Reshaping a minibinder against a Bacillota phage protein

The target is a phage protein from Bacillota, or possibly one domain of it. Its binding site is mostly helical, mixing leucines and alanines with polar and charged side chains.

Target sequence: MARNTLKDLNNHLFEQLERLNDDEIQGEKLKEEVERARAMASIATKIIENGNLVLRAKKVMYEQGKEEVPTMLEG

The binder has 76 residues and meets the site with two helices. Starting sequence: SLKEAAETFYEIAENWEKIIRKLEKILEKLEKEGSPESLIKSVEALLEESEKGKEKAKESAELLEEEEEEEEAEEQ

The two are predicted to dock like this:
């Protein structure tokens, strides 16, 4: 499910950041690792935001007697 | 269950908190060392994205907890 994938992505990001805390990584290599971490963080954040939008849409739908919910929120 | 899903998102938020704390330390080291501004900006951007990740994970957990409470009330 999406939350398991997100948890795996967060753990992977955390492991990469552990190496950034090491003095052995400096200069351009550090910048490359930071940029990679940014990309992963952005993907993780977008997955969470999409999940939140889906949760909010479901809550509104149940409260309003199941109006047709725009499925375009899935993206 | 909804409670287990909420706990998973709180765990994700805690992981984001750890990421934030490490990034803050890395940022302090880069500023102290006089690192290039472009690298400092990249770390700052990652820190901002991580804070968003933490907040959104907490929001997901809170929404799931509210849904669980509503389901329990409706079943009674």

All structures and binding changes here are computed predictions, unconfirmed by measurement. Each mutant is built on and compared with the current lead, the best design so far.

Is the starting binder improved by p.Ala57Ser? It appears so: predicted binding strengthens, and the swap is kept. In the binder's second helix, alanine and serine alike only graze target Ile48, while binder Trp16 gains contact with target Thr45. The benefit may be indirect, since the local contacts do not explain it.

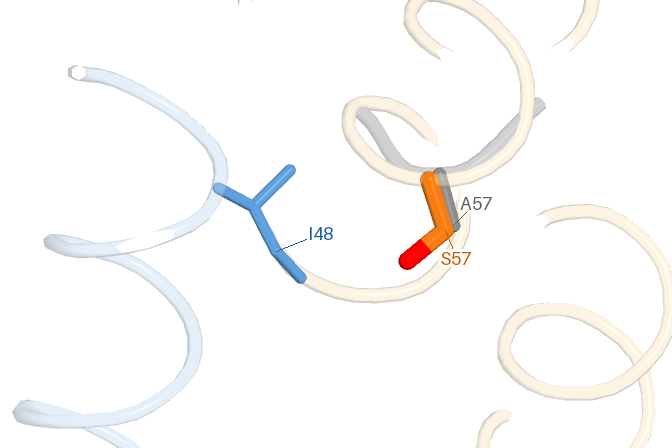
The p.Ala57Ser swap beside target Ile48, with the old side chain gray, the new one orange and the target blue. These views use one predicted model apiece and draw its polar contacts as dashes; the discussion ignores those that don't recur across predictions.

Is it true that the p.Leu46Trp mutant binds more poorly than the current lead? Yes, it is predicted to bind far more poorly and is dropped. Binder Leu46, in the second helix, rests against target Ala37 and Arg38. With tryptophan, the complex cannot be modelled reliably, so a ring too bulky for this spot is only a plausible explanation.

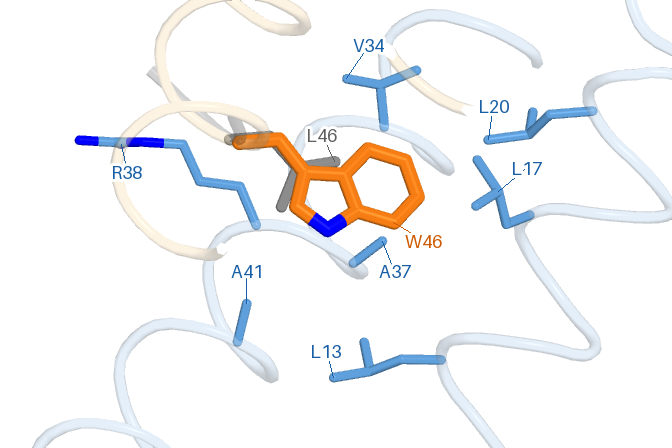
The p.Leu46Trp swap with target Val34, Ala37, Arg38 and Ala41.

Does pairing p.Lys22Glu with p.Ser60Leu favor or disfavor binding? It disfavors predicted binding, so the lead stands. Reversing the charge at binder position 22 exchanges a salt bridge to target Glu18 for a hydrogen bond to Asn21. Binder Leu60 touches target Gly51, Asn52 and Leu55 but loses serine's hydrogen bonding to Asn52. Either polar loss could be responsible.

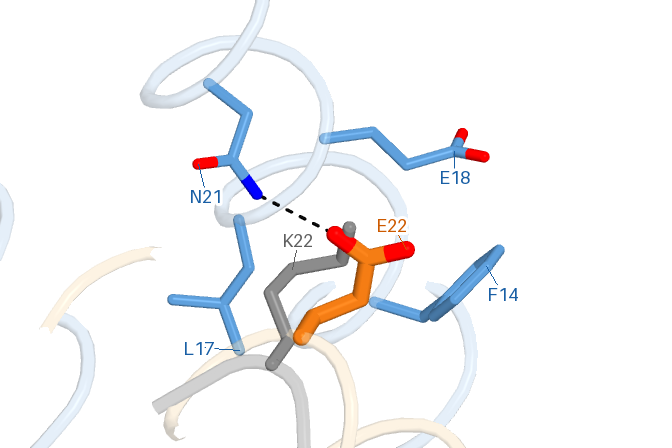
The p.Lys22Glu swap with target Phe14, Leu17, Glu18 and Asn21.

Is the binder improved by p.Leu23Glu with p.Lys29Asn? It appears not; modelled binding worsens, and neither is kept. Binder position 23 still meets target Leu17, but now sets a charge against that greasy side chain, probably at a cost. Further along the first helix, position 29 trades its salt bridge with target Asp23 for a hydrogen bond to Asn21.

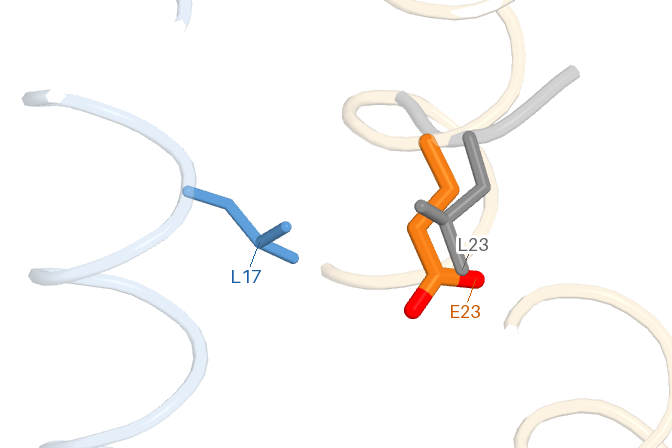
The p.Leu23Glu swap beside target Leu17.

Does the mutant carrying p.Ile19Met and p.Glu70Arg bind more poorly than the current lead? No, it is predicted to bind far more strongly and becomes the lead. Binder Ile19 touches target Leu13, Phe14 and Leu17, whereas the more flexible methionine lies against Gln16 and Leu17. Binder Arg70 gives up glutamate's salt bridge to target Lys59 but rests along Lys59 and Tyr62. Binder Phe9 also leaves target Arg3 and gains Ile48, suggesting that the helices settle differently. Neither swap can be credited alone.

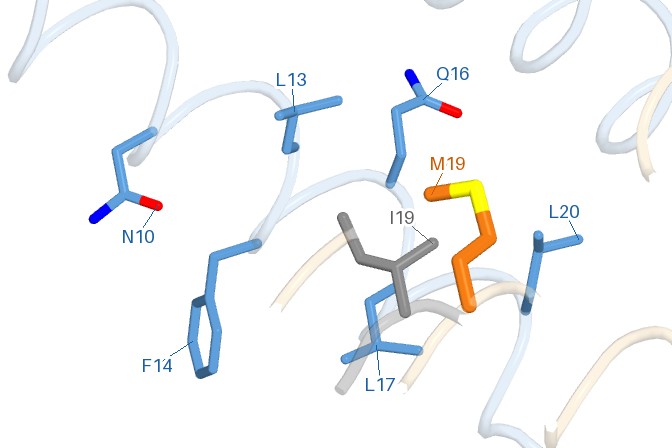
The p.Ile19Met swap with target Leu13, Phe14, Gln16 and Leu17.

Do p.Ile12Val and p.Glu66Lys together favor or disfavor binding? They strongly disfavor it in the prediction and are discarded. The smaller valine at binder position 12 keeps target Asn10 but exchanges Leu9 for Lys7. Binder Glu66 pairs with target Lys59, while lysine there finds no lasting partner. Lost hydrophobic contact and a reversed charge may both contribute.

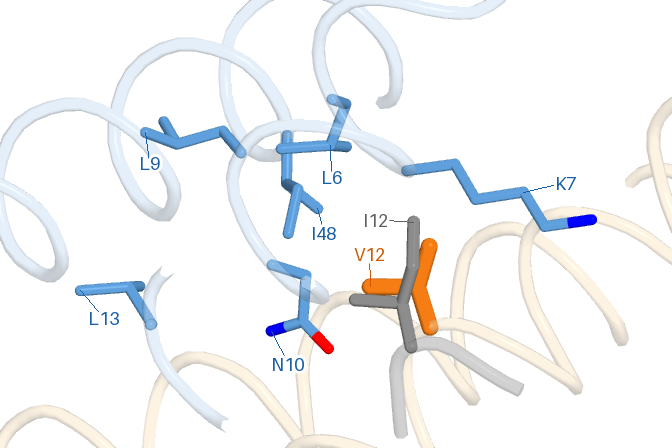
The p.Ile12Val swap with target Lys7, Leu9 and Asn10.

Is the binder improved by p.Leu63Ala with p.Glu67Asp? It appears not; computed binding is much weaker, and the lead is unchanged. Alanine at binder position 63 loses leucine's hold on target Leu55, and the shorter acid at 67 moves its salt bridge from target Lys58 to Lys59. Uncovering Leu55 seems a likely cost, though the effects are not separated.

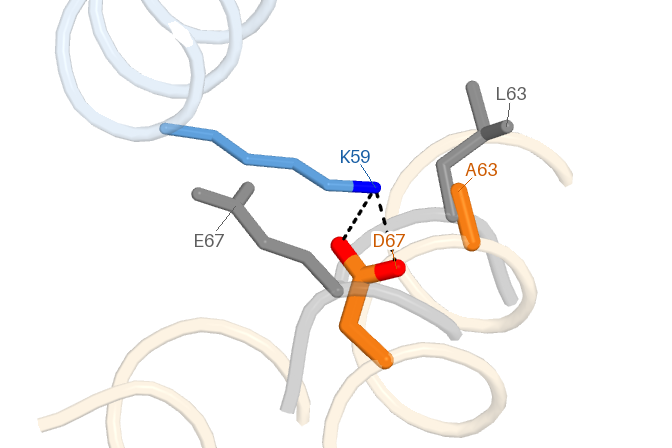
The p.Glu67Asp and p.Leu63Ala swaps with target Lys59, the old binder overlaid on the new pose.

Is it true that the mutant with p.Phe9Trp and p.Ile12Tyr binds more poorly than the current lead? Yes, predicted binding falls, and both are dropped. Binder Trp9 reaches the same target residues as phenylalanine, Leu6 and Ile48. Binder Tyr12 keeps target Asn10 and adds Leu6 and Lys7, but loses Leu9. The larger side chains may fit this end of the first helix less well.

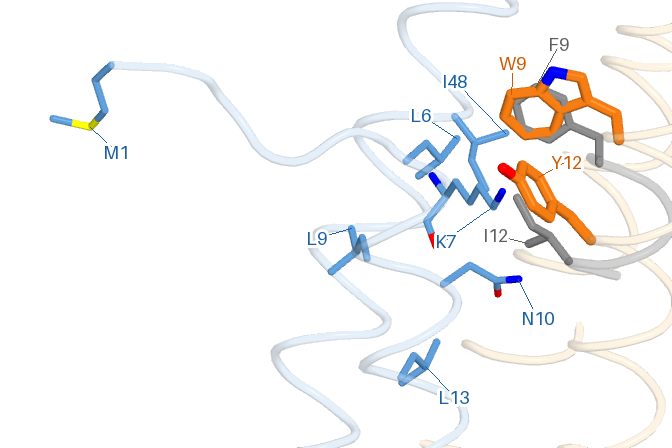
The p.Ile12Tyr and p.Phe9Trp swaps with target Leu6, Lys7, Leu9, Asn10 and Ile48.

Does combining p.Met19Asp and p.Leu46Phe favor or disfavor binding? It disfavors modelled binding, so neither stays. Binder Asp19 loses target Gln16 and puts a carboxylate against nonpolar Leu17. Binder Phe46 retains target Ala37 and Arg38, exchanging Val34 for Leu17 and Ala41. A poorly placed charge or the ring's bulk could explain the decline.

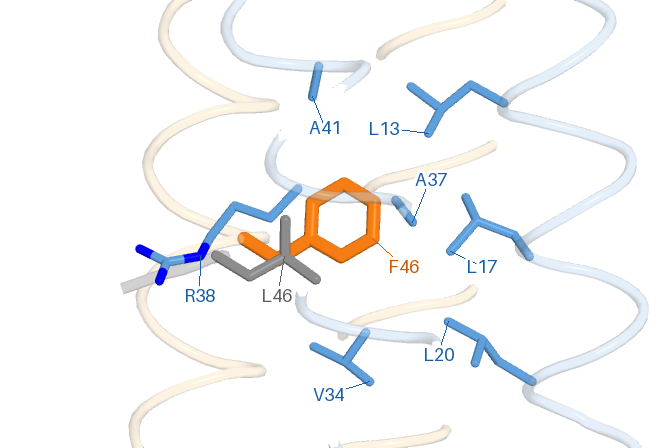
The p.Leu46Phe swap with target Leu17, Val34, Ala37, Arg38 and Ala41.

Is the binder improved by p.Ser42Val with p.Leu46Ile? It appears not; predicted binding worsens sharply, and the lead holds. Binder Val42 touches target Val34, Glu35 and Arg38 but cannot make serine's hydrogen bond to Glu35. Binder Ile46 keeps target Ala37 and Arg38 and loses Val34. Both newcomers branch close to the backbone, which may suit these neighboring helical turns poorly.

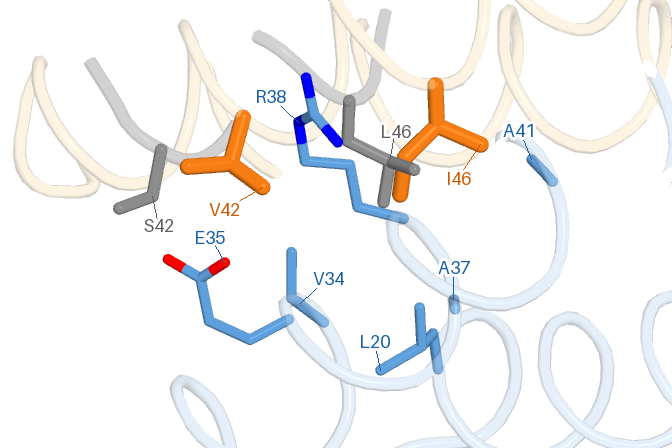
The p.Leu46Ile and p.Ser42Val swaps with target Val34, Glu35, Ala37 and Arg38.

Does the mutant with p.Asn15Thr and p.Ala45Ser bind more poorly than the current lead? No, it is expected to bind more strongly, and both swaps carry forward. Binder Thr15 preserves the hydrogen bond to target Asn10 and adds contact with Leu13 and Phe14, plausibly because threonine offers both a hydroxyl and a methyl group. Binder Ser45 hydrogen bonds to target Arg38, which alanine simply leans against. Either or both may help.

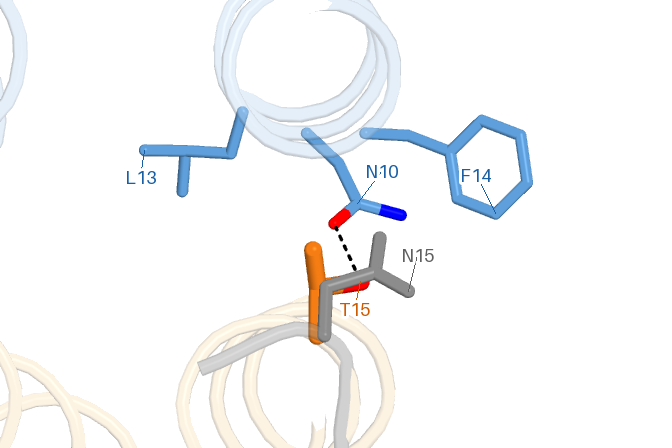
The p.Asn15Thr swap with target Asn10, Leu13 and Phe14.

Does p.Leu30Trp favor or disfavor binding? It disfavors computed binding and is set aside. Binder Leu30 meets the target's own Leu30, and tryptophan extends that contact to target Val34. At the helix's opposite end, however, binder Glu4 loses its salt bridge to target Arg3. The large ring may shift the whole helix, costing more than it gains.

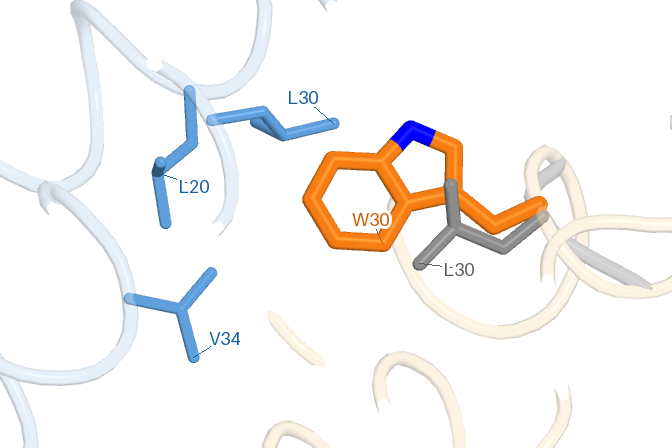
The p.Leu30Trp swap with target Leu20, Leu30 and Val34, the old binder overlaid on the new pose.

Is the binder improved by p.Ser42Arg with p.Val43Phe? It appears not; predicted binding is about the same, so the lead remains. Binder Arg42 replaces hydrogen bonds to target Glu35 and Arg38 with a salt bridge to Glu35, but sits near the target's positive Lys31 and Arg38. Binder Phe43 keeps target Val34 and adds Leu30. Gains and repulsion may cancel.

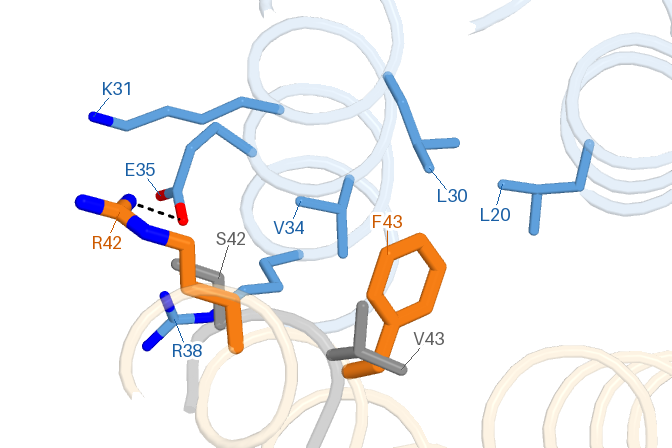
The p.Ser42Arg and p.Val43Phe swaps with target Leu30, Lys31, Val34, Glu35 and Arg38.

Is it true that the mutant with p.Ser42Ala and p.Leu46Ala binds more poorly than the current lead? Yes, according to the prediction, and it is dropped. Binder Ala42 loses the hydrogen bonds to target Glu35 and Arg38, while binder Ala46 keeps target Arg38 but no longer reaches Ala37. Trimming both side chains probably leaves this patch underfilled.

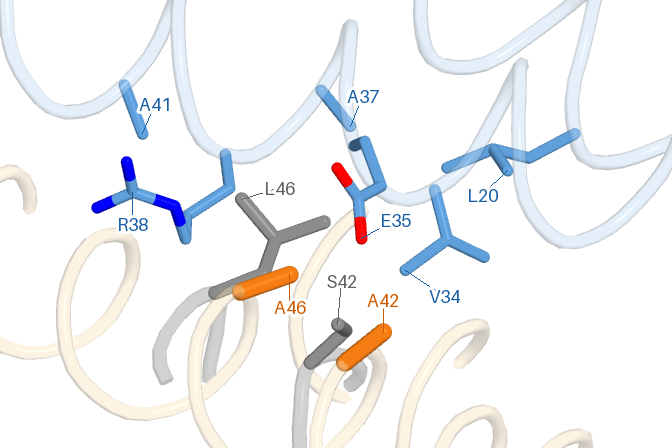
The p.Leu46Ala and p.Ser42Ala swaps with target Val34, Glu35, Ala37 and Arg38.

Do p.Ala5Asn and p.Lys22Arg together favor or disfavor binding? They favor predicted binding and join the lead. Binder Asn5 settles against target Leu6, which alanine only brushes. Binder Arg22 keeps lysine's salt bridge, by now to target Asp23, and hydrogen bonds to the backbone of target Leu20 instead of to Asn21. Arginine's broad charged tip may suit this helix end, though its share is not isolated.

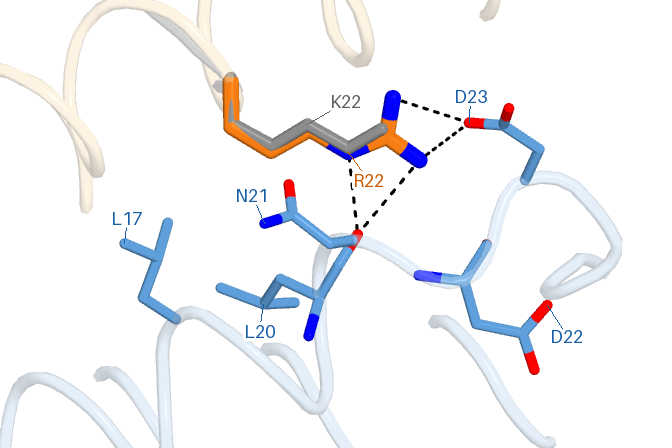
The p.Lys22Arg swap with target Leu20, Asn21 and Asp23.

Is the binder improved by p.Leu64Asn? It appears not; modelled binding worsens, and leucine stays. Binder Leu64, late in the second helix, lies against target Leu55, whereas asparagine scarcely reaches it. Binder Glu67 also loses its salt bridge to target Lys58. This single swap suggests that the patch prefers a hydrophobic partner.

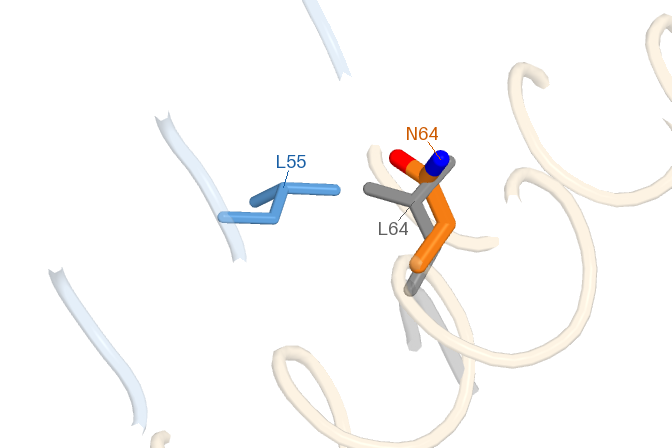
The p.Leu64Asn swap beside target Leu55.

Does the mutant with p.Trp16Leu and p.Ser45Thr bind more poorly than the current lead? Yes, its predicted binding is weaker, and neither swap is kept. Binder Trp16 spans target Leu13, Ala41, Ala44, Thr45 and Ile48, while leucine reaches only Leu13. Binder Thr45 touches target Arg38 without serine's hydrogen bond. Both losses may matter.

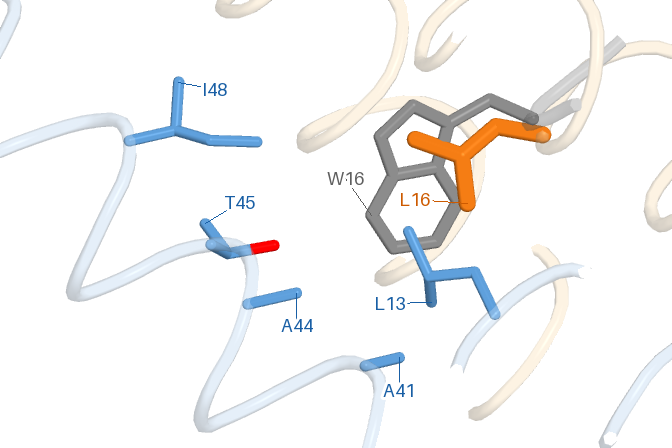
The p.Trp16Leu swap with target Leu13, Ala41, Ala44, Thr45 and Ile48.

The best design overall carries p.Ala5Asn, p.Asn15Thr, p.Ile19Met, p.Lys22Arg, p.Ala45Ser, p.Ala57Ser and p.Glu70Arg. It is predicted to bind far better than the start, with a confidently modelled interface.

Final sequence: SLKENAETFYEIAETWEKMIRRLEKILEKLEKEGSPESLIKSVESLLEESEKGKEKSKESAELLEEEEEREEAEEQ

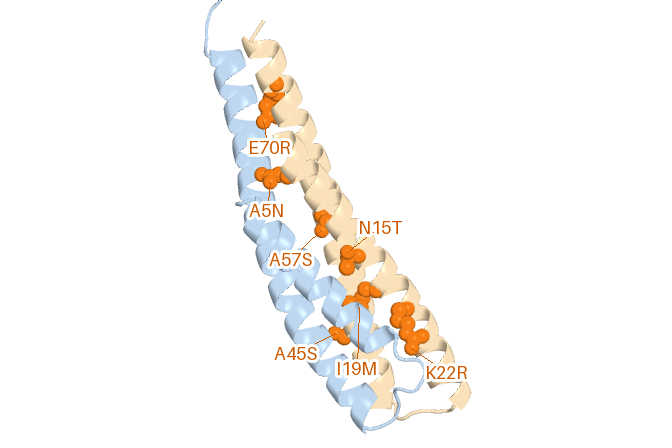
The final complex, with the target pale blue, the binder pale orange and side chains that differ from the start as orange spheres.

What does this target want from a binder? The predictions favor a well-fitted hydrophobic strip: binder Phe9 against target Leu6 and Ile48, the broad Trp16 between target Leu13 and Ala44, Met19 on target Leu17, Leu46 on target Ala37, and Leu63 and Leu64 around target Leu55.

Along the edges, they favor small hydroxyl side chains, with binder Thr15 at target Asn10 and binder Ser42 and Ser45 by target Glu35 and Arg38. They also favor complementary charges, with binder Arg22 facing target Asp23 and binder Glu66 and Glu67 facing target Lys59 and Lys58. Binder Ser57 helps for unclear reasons, while the other retained swaps are supported only as pairs.

The predictions argue against acids beside target Leu17, tryptophan at binder position 30, and small or polar replacements around target Leu55. Every mutant that replaces binder Leu46 fares worse, whether the side chain grows, shrinks or branches differently, though only tryptophan is tried alone.